Side-chain replacements in an antibody Fv against a putative quinol monooxygenase

The target is a putative quinol monooxygenase from Maridesulfovibrio sp., possibly one domain of it.

Target sequence: MTARIKAKSGCVDELRARLEKSVGGCAGQEGLLIYYLHQDKDDPALFMVYGHFSSEASYRMHMDSELLRKTYDDIVGLVESLPEVKFWTMLEKTGV

Starting Fv, numbered sequentially along each of VH and VL: VH: EVQLVESGGGLVQPGGSLRLSCAASGFSSRHPGENWVRQAPGKGLEWVSYINSLFRMTYYADSVKGRFTISRDNAKNSLYLQMNSLRAEDTAVYYCARDDVHRVNGDEFTTIEYWGQGTLVTVSS VL: DIVMTQSPLSLPVTPGEPASISCRSSQSLLTSKGIDLLDWYLQKPGQSPQLLIYLATKRASGVPDRFSGSGSGTDFTLKISRVEAEDVGVYYCMQFYDLYTFGQGTRLEIK

Co-folded model of the target and the binder:
Amino acid sequence: MTARIKAKSGCVDELRARLEKSVGGCAGQEGLLIYYLHQDKDDPALFMVYGHFSSEASYRMHMDSELLRKTYDDIVGLVESLPEVKFWTMLEKTGV
Amino acid sequence: EVQLVESGGGLVQPGGSLRLSCAASGFSSRHPGENWVRQAPGKGLEWVSYINSLFRMTYYADSVKGRFTISRDNAKNSLYLQMNSLRAEDTAVYYCARDDVHRVNGDEFTTIEYWGQGTLVTVSS
Amino acid sequence: DIVMTQSPLSLPVTPGEPASISCRSSQSLLTSKGIDLLDWYLQKPGQSPQLLIYLATKRASGVPDRFSGSGSGTDFTLKISRVEAEDVGVYYCMQFYDLYTFGQGTRLEIK
């Protein structure tokens, strides 16, 4: 999955800090295989999370978790809208 | 005390529309996911739709995709199901149901735990 | 899509005797943490479903200890050590590994 997150004007640094804390706190969640936070190279207000989950249940429970409820509270006032999430079918991969 | 109360069921002709409501009491608006589950007369349970209360992430059974829309109003702590293009096979008792969290060795698992009384939808000519 | 298959679909039982209900999934429900995402529900006549067993083996609050769940992966069993009249109803297993799917139900009746 990918999640697109856009900071409100003047909120970039605070949003980044909250997202970094949230991503770091997700370590060890069941079925969370990859969960990487990115910032757009050209637009510092634009962030992207790249995530792989082992099952639909792992993703659904991640989104319903206490940590993600706290993340909502931390970021809802800092973002232009709720995260835009898209799901992908992996067709091919190479690398480690 | 935790309660879920459905309303909005009734008789409708094929191709018609209905909007179901579920009022929750004793729940936080921040609880885990919410569902609609239906049961045709004399038949088993069928999951219909899911919504996450905070991020509004939604899922639908294939049988209802494009015709039904799940939504909620956090201020009213209410869940809705907009049903369009109704068919005879949509005739059922519709339950709203909410997940609860179970912790096992620090891991969180959510599953359907709370059910309303159901509301009957009849789709007939 | 995960298919859930229960057997038997109808289970007449003499009060005081044991009962056993089987549930099989078309794919494994086991998580990386060793927990199976399988619940059991009971729907008594004229009532809404109620959670009986969660995560394959754990009794929900207020559920008598004569009810037990077992199994892992694709094969699961609900057992009632001594059936009582109040146990009459339809028993459903439900997977929640990929959205939600119920089994067809097992109607338990007193003979």

All structures and binding effects described here come from prediction rather than measurement.

The first variant changes VH Pro32 to His, Gly33 to Ala and Thr110 to Phe. Pro32 rests against target Asp64, Gly33 grazes it, and Thr110 lies at the edge of target Arg60, Met61 and Asp64. The predicted change in binding is a large decrease, so the starting design remains the incumbent. No reliable bound arrangement emerges, and the loss cannot be assigned to any one replacement.

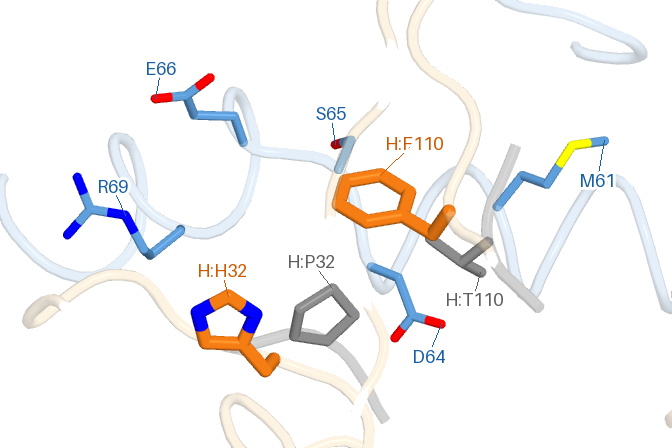
VH Thr110 to Phe and Pro32 to His, with old side chains gray, new ones orange, and target Met61, Asp64, Ser65, Glu66 and Arg69 blue. Here and below, any dashes link polar atoms that lie close in one sampled model; some don't hold up in repeat predictions, and the text doesn't count them.

Next come VH Tyr50 to Val, VH Arg103 to Leu and VL Tyr100 to Ser. Both tyrosines lie against target Arg60, with Tyr100 hydrogen bonding to it and Tyr50 to target Asp64; Arg103 forms a salt bridge with target Glu66. These replacements render the binder far less potent in the prediction and are dropped. The complex is again uncertain, plausibly because so much polar and aromatic contact goes at once.

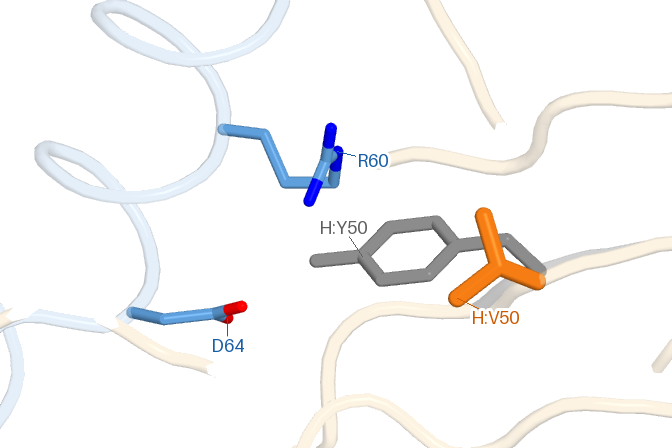
VH Tyr50 to Val, overlaid on the incumbent's pose beside target Arg60 and Asp64.

VL Thr31, which sits against Glu30 in a target loop, is changed to Lys. As a result, predicted affinity falls steeply, and Thr stays. Lysine might seem a natural partner for glutamate, but the model finds no dependable placement for this variant, leaving no contacts to explain the loss.

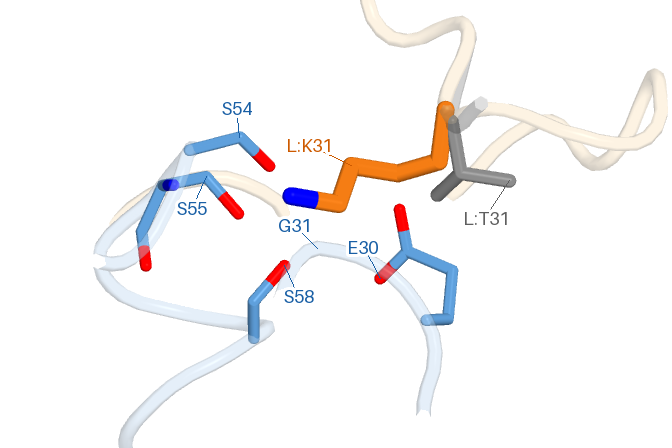
VL Thr31 to Lys, overlaid on the incumbent's pose near target Glu30, Gly31 and Ser54.

The following variant changes VH Phe55 to Trp in CDR-H2, where the phenyl ring nestles among target Met63, Leu68, Tyr72 and Pro83. With this replacement, affinity is expected to increase, and the variant becomes the incumbent. Trp keeps those contacts, reaches target Thr71 and hydrogen bonds to the Met63 backbone. The larger indole probably fills this hydrophobic patch better, while its NH supplies a donor that Phe lacks.

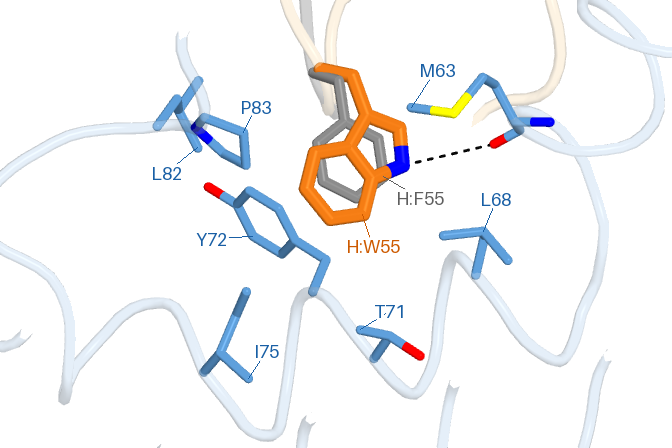
VH Phe55 to Trp among target Met63, Leu68, Thr71, Tyr72 and Pro83.

In CDR-H3, VH Phe109 leans on target Met61 and is changed to Met. The computed effect on binding is a decrease, so Phe is retained. The new side chain still meets Met61, and the contacts alone do not explain the difference. A rigid ring may suit that methionine better than a flexible chain does.

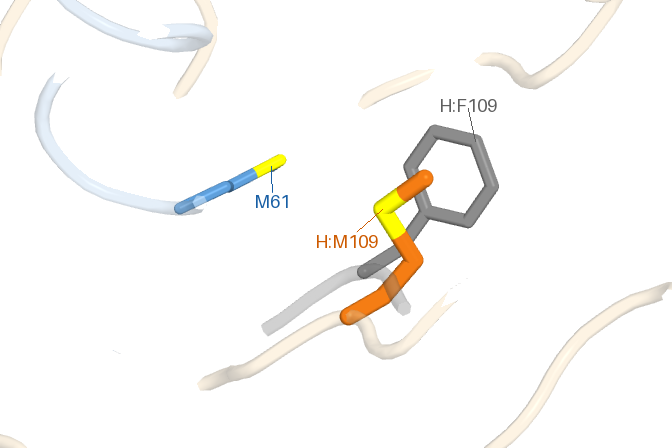
VH Phe109 to Met beside target Met61.

Another variant combines VH Arg30 to Ile, VH Asn52 to Ala and VL Thr31 to Ser. Arg30 pairs with target Asp73 and bonds to the backbone of target Arg69, Asn52 hydrogen bonds to target Asp64 and the Met63 backbone, and Thr31 touches target Glu30. The combination makes the modelled binder much less potent and is discarded. Ser31 preserves its contact, but Ile30 and Ala52 only skim the target. Their lost polar bonds are the likely cost.

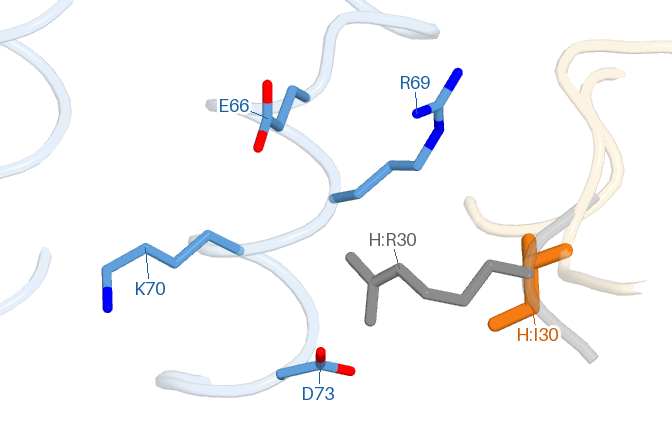
VH Arg30 to Ile near target Arg69 and Asp73.

VL Leu37 to Met is paired with VL Tyr100 to Ser. Leu37 contacts target Met61, while Tyr100 lies along target Arg60 and hydrogen bonds to it. Predicted affinity decreases as a result, and the incumbent stands. Met37 still reaches Met61, but Ser100 scarcely meets Arg60, and VH Met57 also loses its hold on that arginine. Poorer enclosure of Arg60 may be responsible.

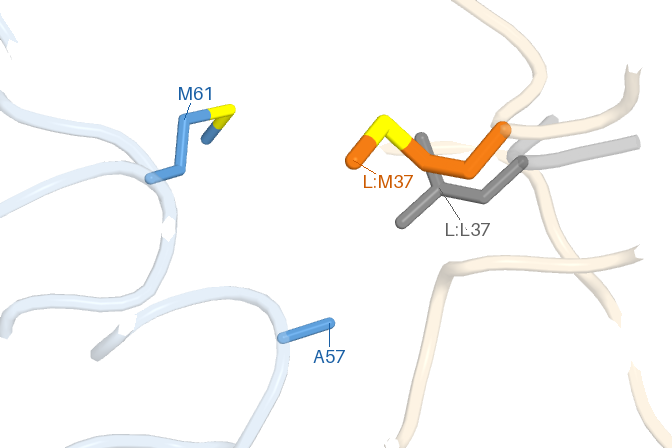
VL Leu37 to Met near target Ala57 and Met61.

The next replacements are VH Thr110 to Ile and VL Thr31 to Leu. The former threonine just brushes target Met61 and Asp64, and the latter rests on target Glu30. With both in place, affinity will probably decrease, so neither is kept. Ile110 now sits snugly against Met61 and Asp64, and Leu31 still touches Glu30. These contacts do not account for the decline, though losing a hydroxyl beside an acidic residue could matter.

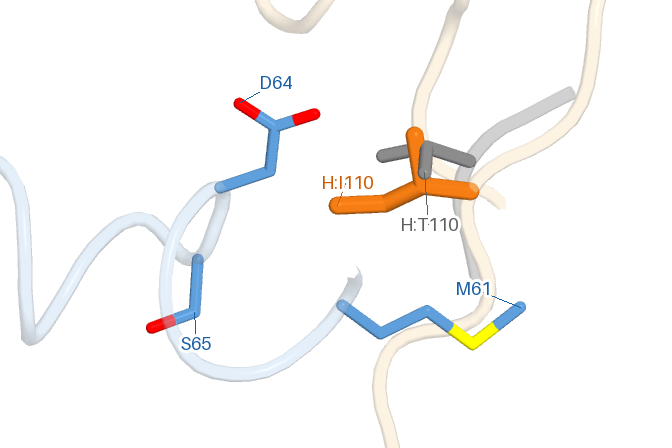
VH Thr110 to Ile beside target Met61, Asp64 and Ser65.

In VH, Gly33 to Ala, Met57 to Ile and Asp107 to Gln are now combined. Gly33 grazes target Asp64, Met57 covers target Tyr59, Arg60 and Met63, and Asp107 hovers near target Gly28 and Glu30. The predicted change in binding is an increase, and all three enter the incumbent. Ala33 remains peripheral and Ile57 gives up Arg60. Gln107 hydrogen bonds to the backbone of Gly28 and Glu30 and lies against target Gln29 and Glu30, while VL Lys33 loses its bond to Gly28. A neutral amide plausibly suits this acidic loop better than a carboxylate, although that replacement is not tested alone.

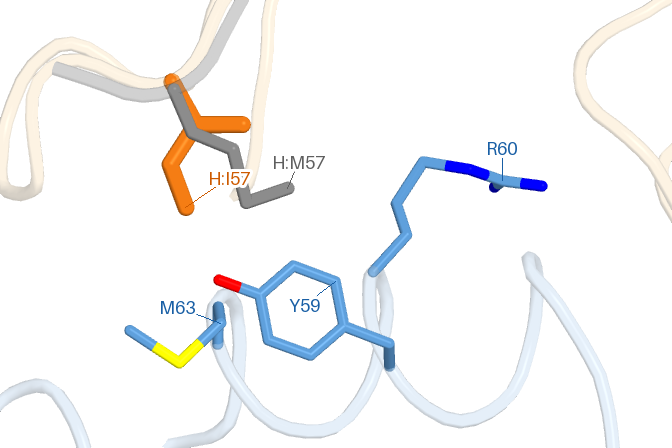
VH Met57 to Ile beside target Tyr59, Arg60 and Met63.

Then come VH Ala33 to Tyr, VH Trp55 to Phe and VL Tyr97 to Asn. Ala33 is just within reach of target Asp64, Trp55 fills its hydrophobic patch, and Tyr97 touches target Ser55 while pairing backbones with target Ala57. The set leaves the binder far less potent by prediction and is not adopted. Tyr33 gains contact with target Arg60, but Phe55 loses target Thr71, Leu82 and the Met63 backbone bond, and Asn97 leaves Ser55. Undoing the earlier Trp gain probably contributes.

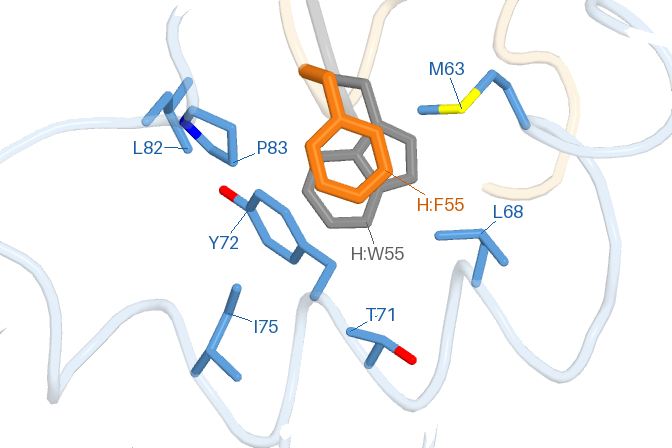
VH Trp55 to Phe among target Met63, Leu68, Thr71, Tyr72, Leu82 and Pro83.

VH Asn52, which hydrogen bonds to target Asp64 and the Met63 backbone, is changed to Lys. As a result, computed affinity decreases, and Asn stays. Lys forms a salt bridge with Asp64 but brings its positive charge close to target Arg60, and the bonds to the Met63 backbone from both this position and VH Trp55 disappear. A compact, neutral side chain seems to fit better between these opposite charges.

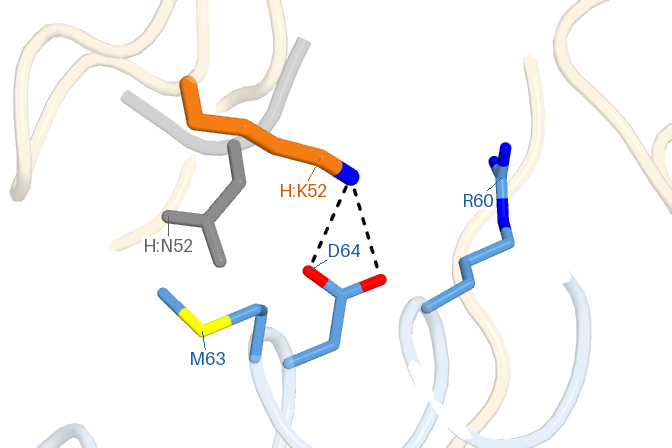
VH Asn52 to Lys near target Arg60, Met63 and Asp64.

VH Phe109 to Tyr is tried with VL Phe96 to Trp. Both rings touch target Met61, and the backbone of Phe96 bonds to target Arg60. With this pair, affinity is expected to stay about the same, so the incumbent is unchanged. Tyr109 adds a hydrogen bond to target Glu30 and Trp96 extends to target Ala57. However, VH Gln107 no longer rests on Glu30, nor VL Leu37 on Met61, so gains and losses may cancel.

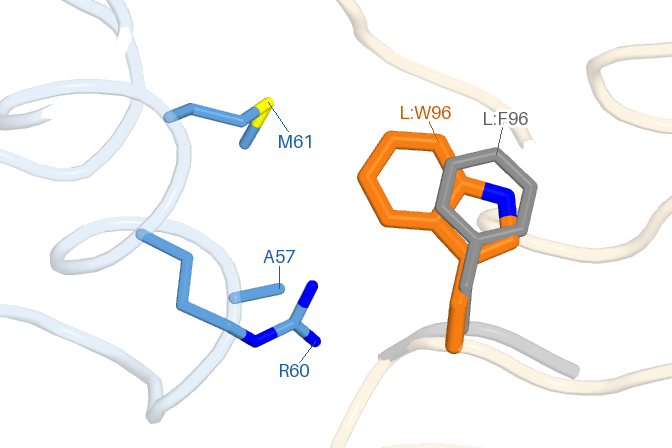
VL Phe96 to Trp beside target Ala57, Arg60 and Met61.

VH Phe109 to Tyr returns, now with VH Thr110 to Phe and VL Ser32 to Asp. Phe109 lies on target Met61, Thr110 grazes Met61 and target Asp64, and Ser32 hydrogen bonds to target Glu30. The modelled effect on binding is an increase, making this the new incumbent. Asp32 gives up its bonds to Glu30, but Tyr109 and VL Thr31 now hydrogen bond to that glutamate, and Phe110 settles against Met61, Asp64 and target Ser65. The added aromatic surface and new bonds may outweigh the loss, though the credit is shared.

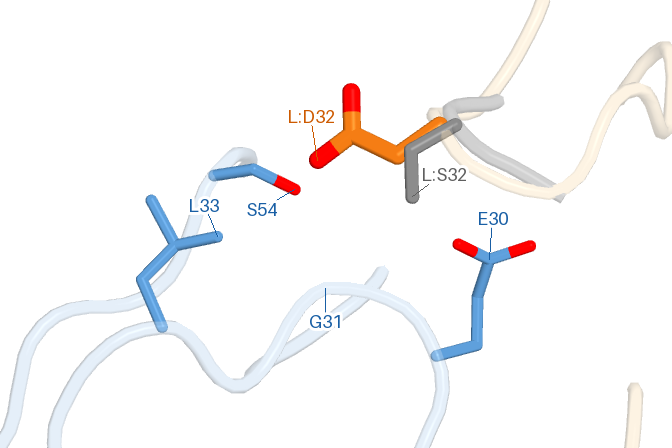
VL Ser32 to Asp near target Glu30, Gly31, Leu33 and Ser54.

VH Asp99, whose negative charge lies close to that of target Asp64, is changed to Asn. This renders the binder neither more nor less potent in the prediction, and Asp is retained. Asn99 has no consistent contact with the target. The apparent repulsion may cost little, and removing it creates no new attraction.

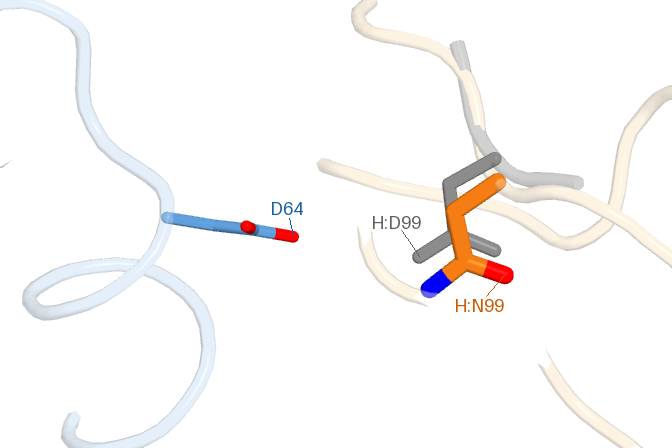
VH Asp99 to Asn near target Asp64.

VH His31 to Asp accompanies VL Phe96 to Trp. His31 only brushes target Arg69, while Phe96 touches target Met61 and bonds to target Arg60 through its backbone. Predicted affinity increases as a result, and both are carried forward. Asp31 makes a backbone hydrogen bond to Arg69, whose positive charge may also favor an acidic neighbor. Trp96 again reaches target Ala57, and the VL Leu99 backbone gains a bond to Arg60. Since Trp96 earlier featured in a neutral variant, the gain may depend on Asp31 or on the changed surroundings.

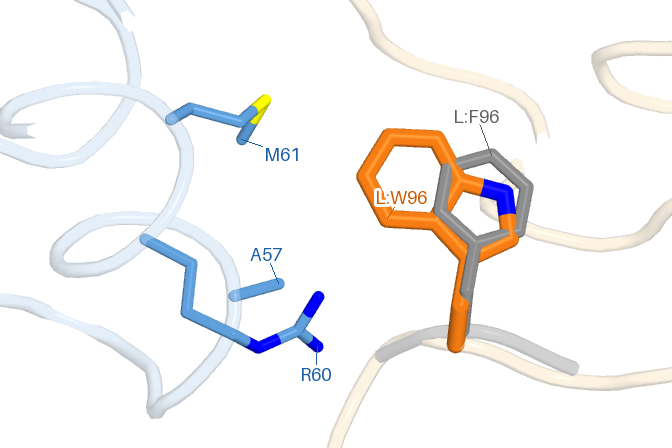
VL Phe96 to Trp with target Ala57, Arg60 and Met61.

In VL, Ala60 to Leu, Tyr97 to Trp and Leu99 to Ser are made together. Ala60 has no lasting target contact, Tyr97 meets target Ser55 and the Ala57 backbone, and Leu99 rests on target Glu56 with backbone bonds to it and target Arg60. Affinity will probably stay put, and the incumbent holds. Leu60 remains uninvolved, Trp97 reproduces the tyrosine's contacts, and Ser99 keeps only the backbone bond to Glu56. This stretch of CDR-L3 may tolerate change because it works largely through its main chain.

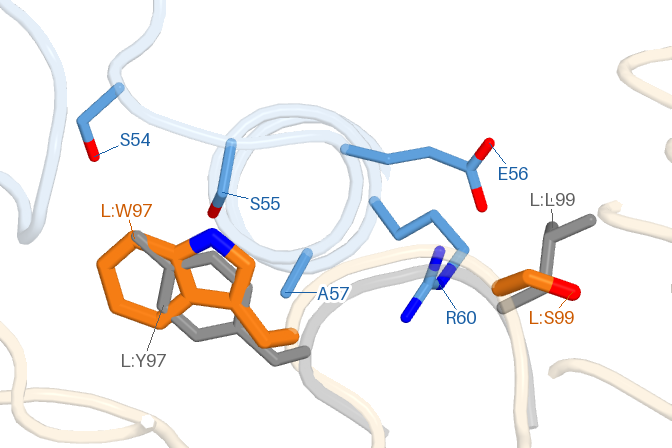
VL Tyr97 to Trp and Leu99 to Ser beside target Ser55, Glu56, Ala57 and Arg60.

VH Tyr50 to Arg is combined with VH Glu108 to Tyr. Tyr50 lies on target Arg60 and hydrogen bonds to target Asp64; Glu108 rests on target Ser65 and bonds to the backbone of target Glu66. The predicted change in binding is a decrease, and both are dropped. Arg50 gains a salt bridge to Asp64 but approaches the like charge of Arg60, echoing Lys52. Tyr108 abandons Ser65 and Glu66. Either could explain the decline.

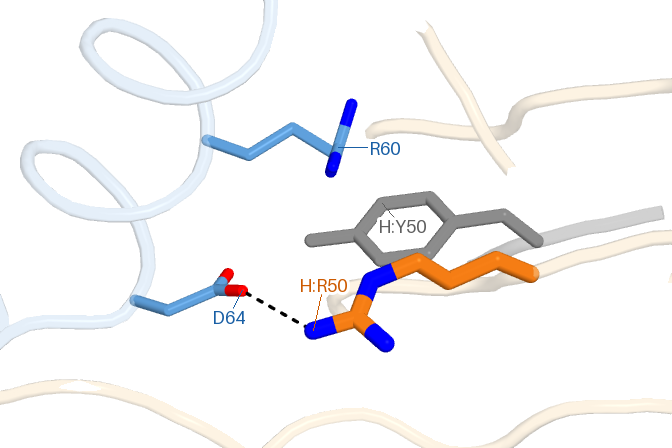
VH Tyr50 to Arg beside target Arg60 and Asp64.

VH Glu108, with the same contacts to target Ser65 and Glu66, is changed alone to Thr. This makes the binder far less potent in the model, so Glu stays. Thr108 loses both contacts, and VH Asn52 and Ile57 lose theirs with target Met63. Since Tyr also misses these contacts, the site probably needs glutamate's combination of reach and hydrogen bond acceptor.

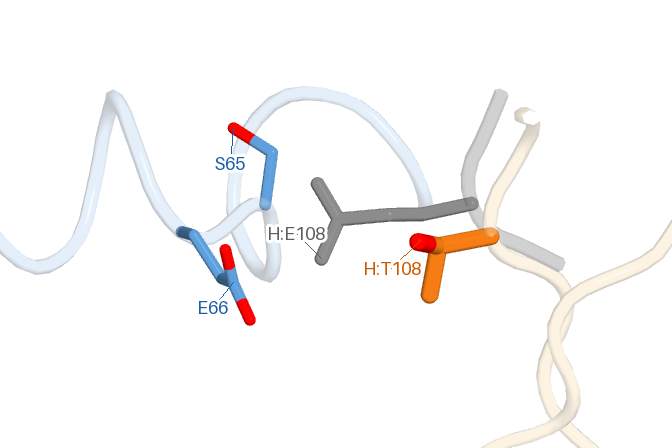
VH Glu108 to Thr near target Ser65 and Glu66.

The best design overall carries VH His31 to Asp, Gly33 to Ala, Phe55 to Trp, Met57 to Ile, Asp107 to Gln, Phe109 to Tyr and Thr110 to Phe, plus VL Ser32 to Asp and Phe96 to Trp. It is predicted to bind far better than the start, with a confidently modelled interface.

Final sequence: VH: EVQLVESGGGLVQPGGSLRLSCAASGFSSRDPAENWVRQAPGKGLEWVSYINSLWRITYYADSVKGRFTISRDNAKNSLYLQMNSLRAEDTAVYYCARDDVHRVNGQEYFTIEYWGQGTLVTVSS VL: DIVMTQSPLSLPVTPGEPASISCRSSQSLLTDKGIDLLDWYLQKPGQSPQLLIYLATKRASGVPDRFSGSGSGTDFTLKISRVEAEDVGVYYCMQWYDLYTFGQGTRLEIK

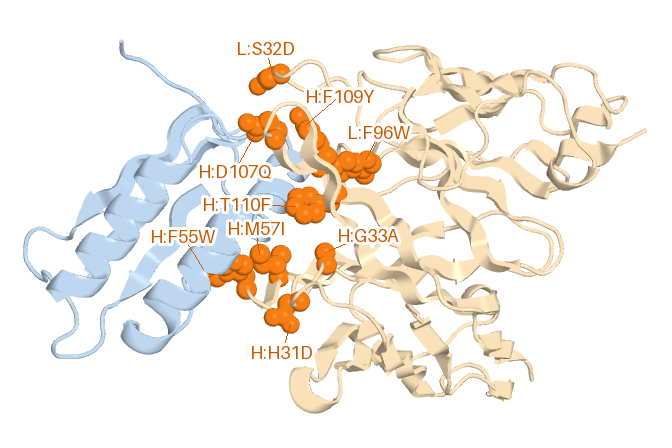
The whole final complex, with the target pale blue, the binder pale orange and side chains that differ from the start as orange spheres.

The predictions favor aromatic side chains on this target's hydrophobic surfaces. The clearest case is Trp at VH 55, covering target Met63, Leu68, Tyr72 and Pro83 while bonding to the backbone. Around target Met61 they favor VH Tyr109, VH Phe110 and VL Trp96, although these arrive only in combinations.

Around target Arg60 and Asp64, they favor neutral hydrogen bonding side chains: VH Tyr50, VH Asn52 and VL Tyr100. The target's Glu30 loop is likewise met by VH Gln107, VH Tyr109 and VL Thr31. The charged residues to preserve are VH Glu108, at the backbone of target Glu66, and probably VH Arg30, opposite target Asp73.

The predictions argue against lysine at VL 31, against positive charges that reach for target Asp64 beside Arg60, and against shrinking the side chains that anchor the interface. A new salt bridge or an extra contact does not by itself improve predicted binding.